A leucine on a loop of the target, with a lysine right beside it, offers a binder a greasy foothold next to a positive charge. The target is a cystatin domain-containing protein from Flavobacteriaceae, and the sequence used may be just one domain of it.

Target sequence: MKKIIVLIILCISSIQCINNTNTKQEEIKSETSVGTKENLVGGWQSIEVNSVIKDLASYVKTEKKVDSPIKAISKASTQIVSGRNYRFEMTLENGEIWLAQVYVNLKQEKSITDFKKISN

The starting design is a 78-residue minibinder that meets the target with its second and third helices.

Starting sequence: SNAERRRARLFPRLYRILRRRTRARISSPRRFRLMMRYVYNTINDILDEIEDEEDEEEIERYVNIFIALIDEVIDEVQ

Computed backbone of the complex, before any changes:
Amino acid sequence: MKKIIVLIILCISSIQCINNTNTKQEEIKSETSVGTKENLVGGWQSIEVNSVIKDLASYVKTEKKVDSPIKAISKASTQIVSGRNYRFEMTLENGEIWLAQVYVNLKQEKSITDFKKISN
Amino acid sequence: SNAERRRARLFPRLYRILRRRTRARISSPRRFRLMMRYVYNTINDILDEIEDEEDEEEIERYVNIFIALIDEVIDEVQ
């Protein structure tokens, strides 16, 4: 069962301690699409770091000419759109942590739509 | 144009295939309508993406990949 964070803007006093799941939820803005209580088209869904994510991280490393080896990949998520977005963090051996977002279109072509350092 | 004739041929084919697959797995009328809106929009998008492709074998490959991708979406949202 999944749950949806409705109005992040309103989370100041109302409550997030409601149910037994404590996640932060991203994303109401992602809930505009198909679906009801599921997670559906348009929502971000956490996923395991699988071979698809590993291949995308290698693609990012090559395309952005990242010189440091990748130490770890974490916090992977996906979003069904017309195609699919993937988001994940790359921890490099040099200590930097980068957030990457890759769009894979309906023809299976990849493009990097965000790549930014989130560590100091 | 060839792209317009291709669209006129492929859109109804893709729509019928994907409507049948959606109907088989999504029984809620509201969810069915929402999924079919997604299907309609994404068929237009793949046909736009392949508009300049001239190789019919590649076009069929893209069409088959697209059907498989939407089939996976149907499973994820059902």

Each candidate makes one mutation in the binder, working from the best design so far. All structures and changes in binding here come from computation, with nothing measured in a lab.

## Candidate 1: V77I

Binder V77, on helix 3, rests against target L40. What happens with isoleucine, one carbon larger?

Prediction: V77I is expected to hurt badly. No reliable binding pose emerges, so there are no new contacts to inspect, but space beside L40 may be tight.

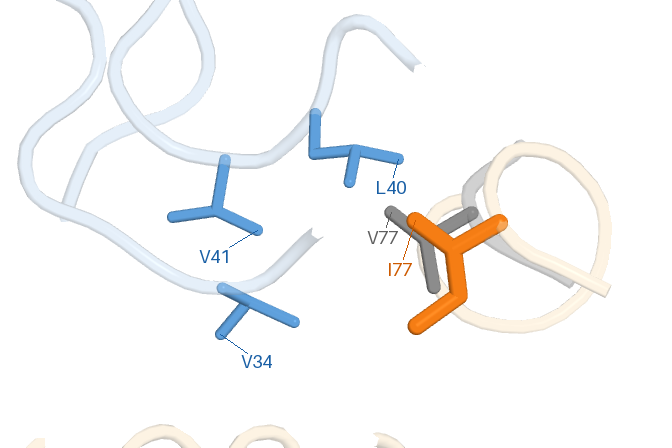
V77I near target V34, L40 and V41, with the old side chain gray, the new one orange and target residues blue. The close-ups each come from a single predicted structure, whose polar contacts are dashed; only those that persist from model to model count as bonds in the text.

## Candidate 2: V77R

Can a long, charged arginine take over the same valine's contact with target L40?

Prediction: V77R scores far below the starting design, and its placement is uncertain. Since a greasy and a charged replacement both fare poorly, valine's small size may be what counts.

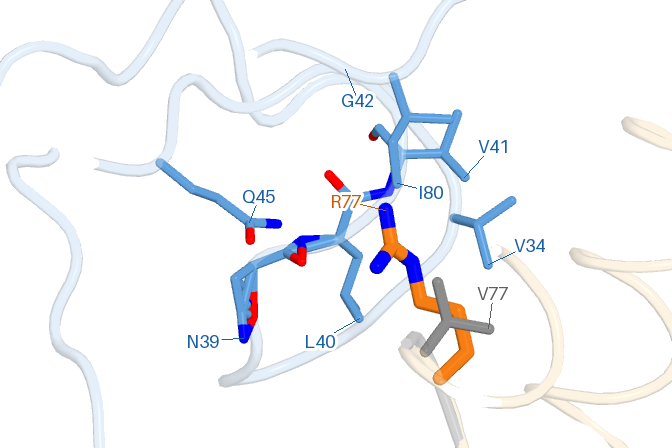
V77R with target residues including L40, V41 and I80.

## Candidate 3: L69I

On helix 3, binder L69 touches target L106, the loop leucine, and Q108. Does its isomer isoleucine make a difference?

Prediction: L69I is predicted to weaken binding sharply, leaving no dependable pose. Branching closer to the backbone may fit this spot poorly.

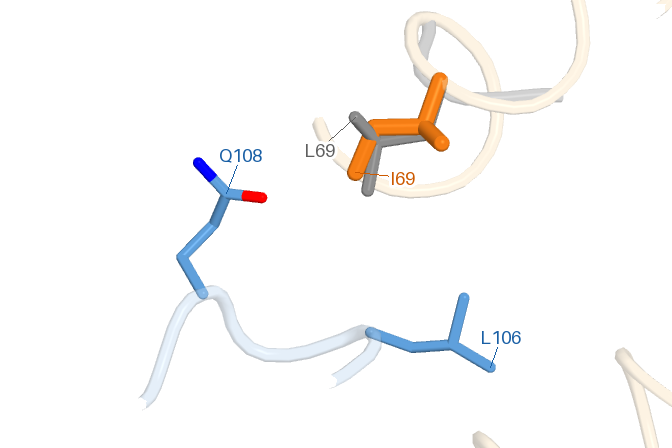
L69I beside target L106 and Q108.

## Candidate 4: Y38I

Binder Y38, on helix 2, lies against target V41, I80 and V81 and hydrogen-bonds to the V81 backbone. How does isoleucine fare on this hydrophobic patch?

Prediction: Y38I is predicted to be very damaging, and the binder cannot be placed with confidence. Isoleucine is hydrophobic too, but the site probably needs tyrosine's reach, its hydroxyl or both.

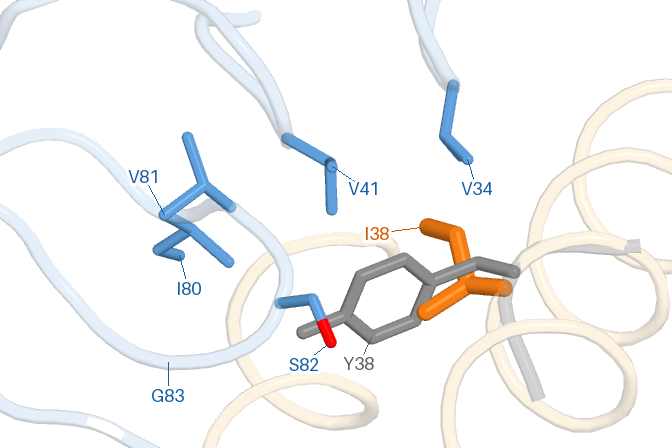
Y38I with target residues including V41, I80 and V81.

## Candidate 5: E76L

Binder E76, on helix 3, forms a salt bridge with target R84. What if it becomes leucine?

Prediction: This candidate scores far below the start and has no convincing pose. Leucine cannot pair with arginine's charge, so the lost salt bridge is a likely cause.

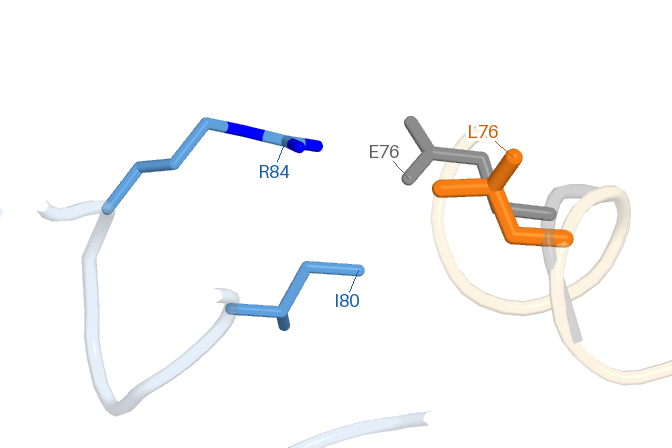
E76L near target I80 and R84.

## Candidate 6: I50V

Binder I50, on helix 2, only grazes target K107. Does trimming it to valine matter?

Prediction: I50V is expected to hurt a great deal. The pose becomes uncertain, and so faint a contact does not explain so large an effect.

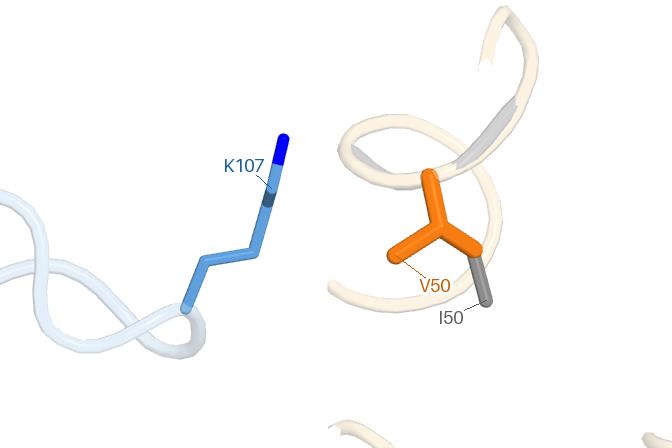
I50V beside target K107.

## Candidate 7: L69Y

The start remains the best design so far, with its L69 against target L106 and Q108. What does tyrosine do there?

Prediction: L69Y is predicted to strengthen binding greatly and is carried forward. In a shifted pose, Y69 touches target I8, G83 and L106 and hydrogen-bonds to the backbone of V81 and G83. Binder R31 also meets target L40, and binder E49 no longer sits near the like charge of target E109. Tyrosine plausibly suits the site because its ring packs against the loops while holding a hydroxyl within reach of their backbone.

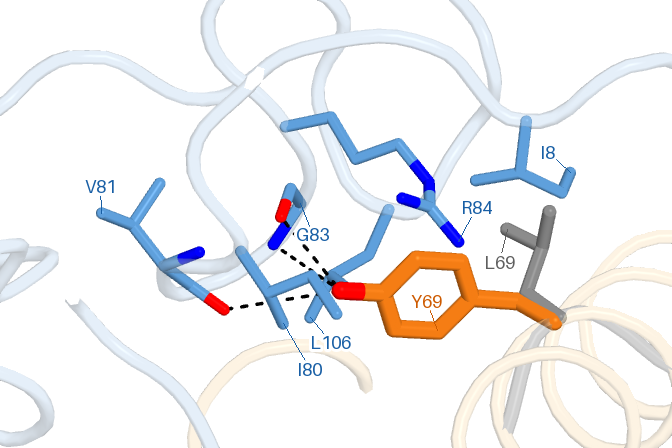
L69Y with target residues including V81, G83 and L106.

## Candidate 8: R37F

Binder R37, on helix 2, has no lasting contact with the target. What comes of putting phenylalanine there?

Prediction: R37F scores far below the L69Y design and yields no trustworthy pose. The contacts offer no explanation.

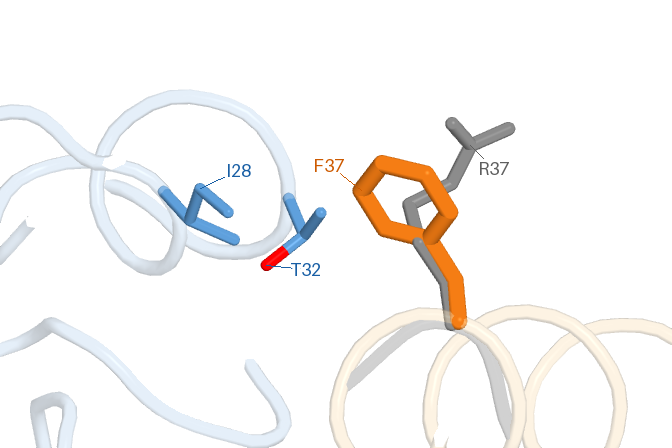
R37F with target I28 and T32.

## Candidate 9: I65F

Binder I65, on helix 3, leans on target Q108. How does a phenylalanine ring compare?

Prediction: I65F is predicted to be highly damaging. Without a reliable pose the cause is a guess, though the ring may be too bulky beside Q108.

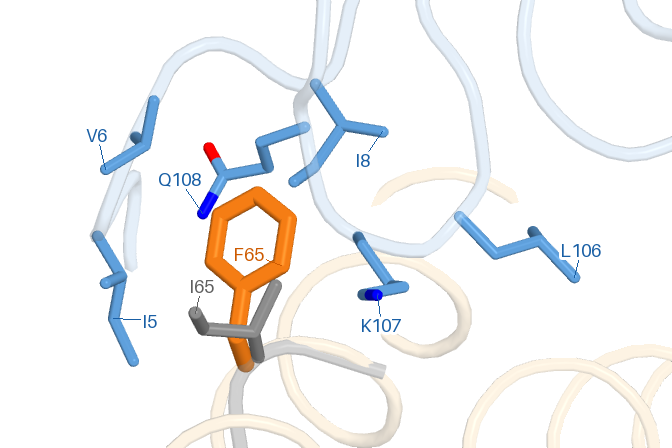
I65F with target residues including L106, K107 and Q108.

## Candidate 10: Y38T

Binder Y38 still covers target V41, I80 and V81 and bonds to the V81 backbone. Can threonine, which also has a hydroxyl, stand in?

Prediction: Much weaker binding is expected, and no clear pose emerges. Together with Y38I, this suggests that short, branched side chains, polar or not, cannot both cover the patch and reach the backbone.

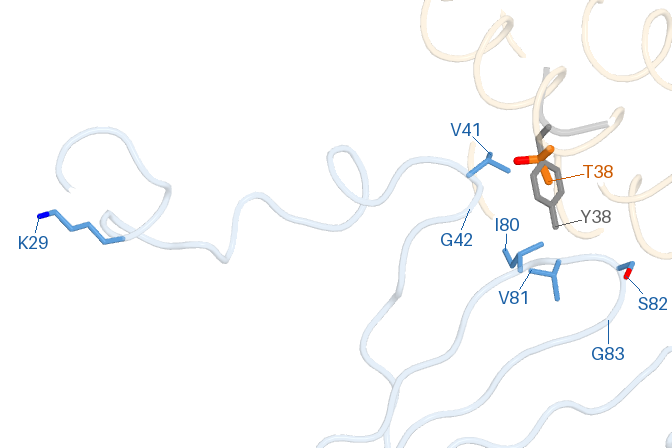
Y38T with target residues including V41, I80 and V81.

## Candidate 11: E49K

Binder E49, on helix 2, lies against target K107. What does reversing its charge with lysine do?

Prediction: E49K scores far below the best design so far. The binder shifts and K49 merely brushes target Y103. Binder I50 loses target K107, while binder I65 picks up target L106. Repulsion between the two lysines is a reasonable explanation.

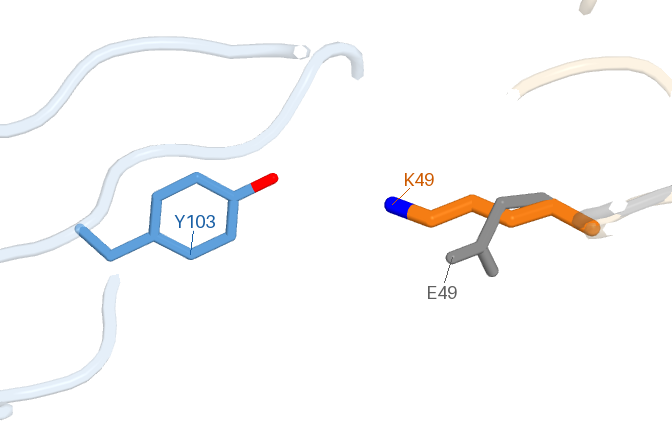
E49K near target Y103.

## Candidate 12: Y69F

Binder Y69 touches target I8, G83 and L106 and bonds to the backbone of V81 and G83. What happens when phenylalanine removes just its hydroxyl?

Prediction: Y69F is expected to hurt. The ring keeps G83 and L106, but the hydrogen bonds and the I8 contact go. As the pose moves, binder I46 leaves target L106, and binder E49 and I50 leave target K107. In their place, binder Y62 and I65 meet L106, and binder E58 forms a salt bridge with K107. The hydroxyl therefore appears to help hold the binder in position.

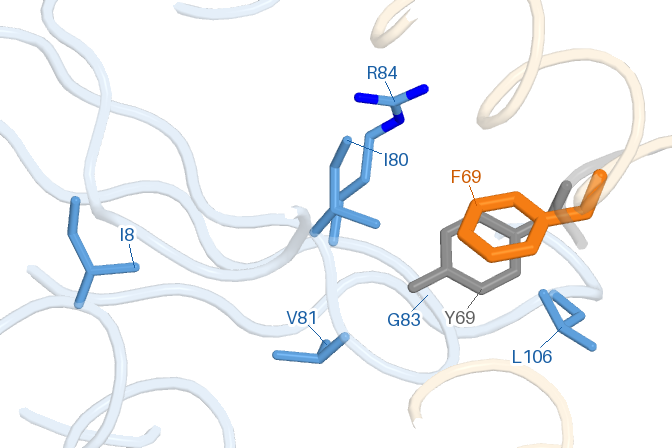
Y69F with target residues including V81, G83 and L106.

## Candidate 13: Y69K

Lysine can also donate hydrogen bonds. How does it do in place of Y69, which bonds to the target's V81 and G83 backbone and rests on L106?

Prediction: Y69K is predicted to weaken binding severely. The pose changes and K69 touches only target Q108. A flexible, charged chain seems a poor substitute for a rigid ring with a polar tip.

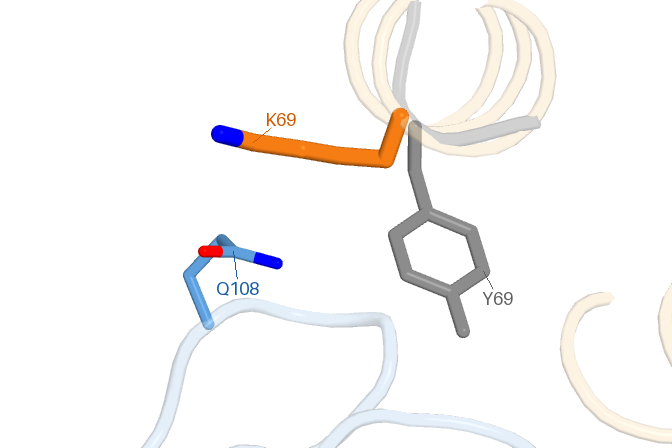
Y69K beside target Q108.

## Candidate 14: E49L

What if binder E49, still against target K107, gives up its charge and becomes leucine?

Prediction: E49L is predicted to be advantageous, making L69Y/E49L the best design so far. The pose adjusts, and L49 contacts target N105 and L106 as well as K107. Broader nonpolar packing seems worth more here than an opposite charge, and leucine avoids the repulsion suspected with E49K.

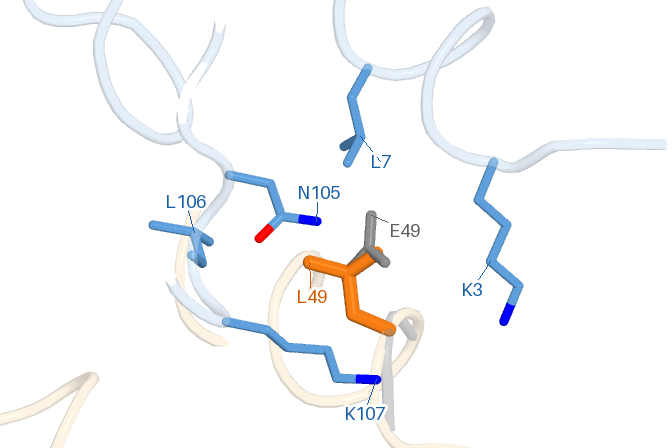
E49L with target residues including N105, L106 and K107.

## Candidate 15: E51Y

Binder E51 sits in a loop, with no consistent target contact. Does tyrosine change anything?

Prediction: E51Y scores about level with L69Y/E49L and is not kept. Although the pose shifts, Y51 finds no steady partner either, which probably explains the tie.

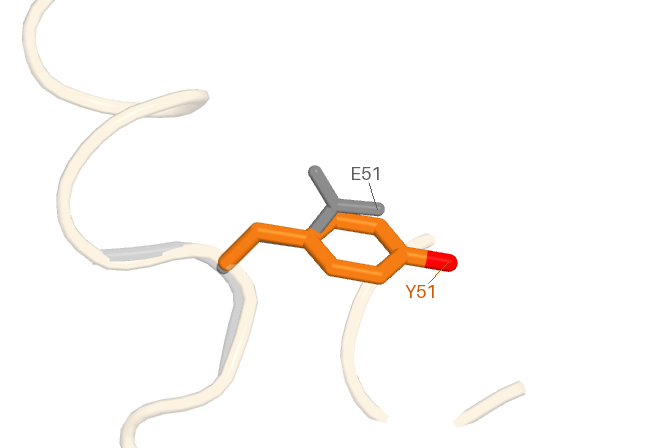
E51Y, with no target residue close enough to be drawn.

## Candidate 16: D48E

Binder D48, on helix 2, makes no stable contact with the target. What is the effect of lengthening it to glutamate?

Prediction: D48E is predicted to be tolerated, with no real gain, so aspartate stays. The pose moves, but E48 keeps the same charge and still does not engage the target.

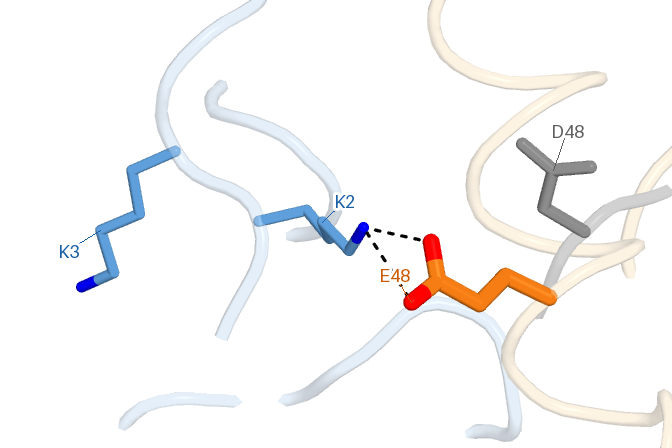
D48E with target K2 and K3.

## Candidate 17: I50K

In the best design so far, binder I50 presses against target K107. How does lysine fare in its place?

Prediction: I50K is expected to hurt greatly, and no dependable pose is found. Repulsion from K107 may contribute, but neutral valine also scores poorly in the starting design, so isoleucine's size and shape may matter too.

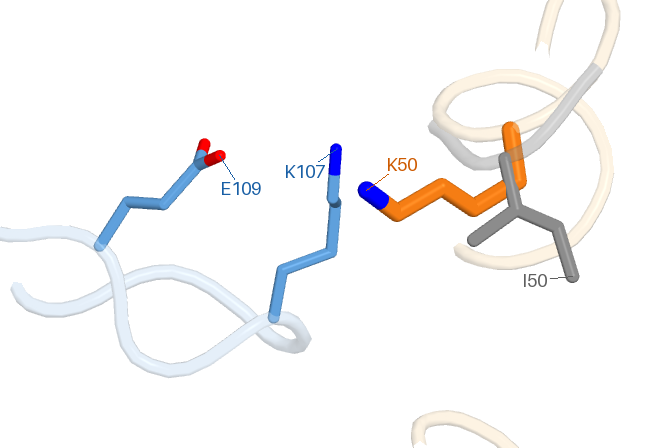
I50K near target K107 and E109.

## Candidate 18: R30K

Binder R30, on helix 2, has no regular partner on the target. Does swapping it for lysine matter?

Prediction: Binding is expected to stay about the same, and R30K is not adopted. The pose shifts, but K30 also lacks a steady contact, so the swap presumably changes little at the interface.

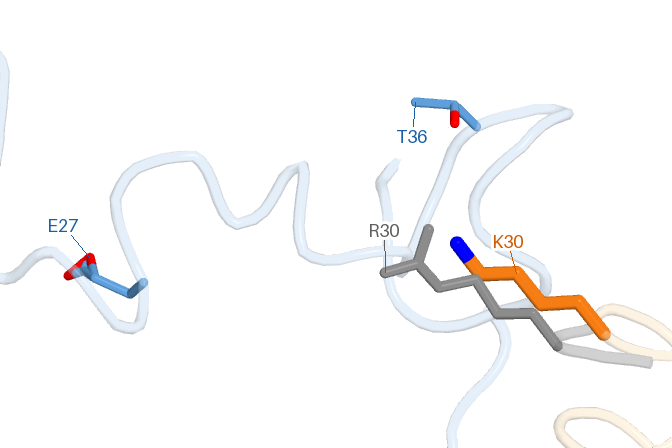
R30K with target E27 and T36.

## What this target wants

The best design overall is L69Y/E49L, which scores far above the start and has a confidently predicted interface.

Final sequence: SNAERRRARLFPRLYRILRRRTRARISSPRRFRLMMRYVYNTINDILDLIEDEEDEEEIERYVNIFIAYIDEVIDEVQ

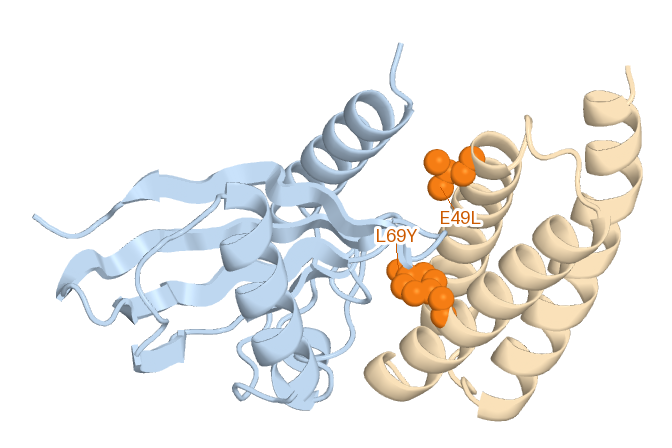
The whole final complex, with the target pale blue, the binder pale orange and the L69Y/E49L side chains as orange spheres.

The predictions favor tyrosines at binder positions 38 and 69, each combining ring packing with hydrogen bonding to the backbone of the target's V81 to G83 loop. Binder T42 and D45 meet S82 in the same loop, though neither is varied here.

Around target L106 and K107, they favor nonpolar side chains: leucine at binder position 49 and isoleucine at 50, with I65 against the neighboring Q108. The untested binder residues I46, Y62 and F66 complete this patch. Target L40 appears to suit a compact valine at binder position 77, alongside R31 and M35, while binder V73 covers target I80. Opposite target R84 the preference is for negative charge, supplied by binder E76 and, in the final model, E72.

The predictions argue against shortening either tyrosine, removing the hydroxyl at 69, placing lysine at 49 or 50, trimming I50, enlarging 65 or 77, and making 76 hydrophobic. Mutations at positions without steady target contacts bring no predicted gain, and R37F shows that they can still be costly.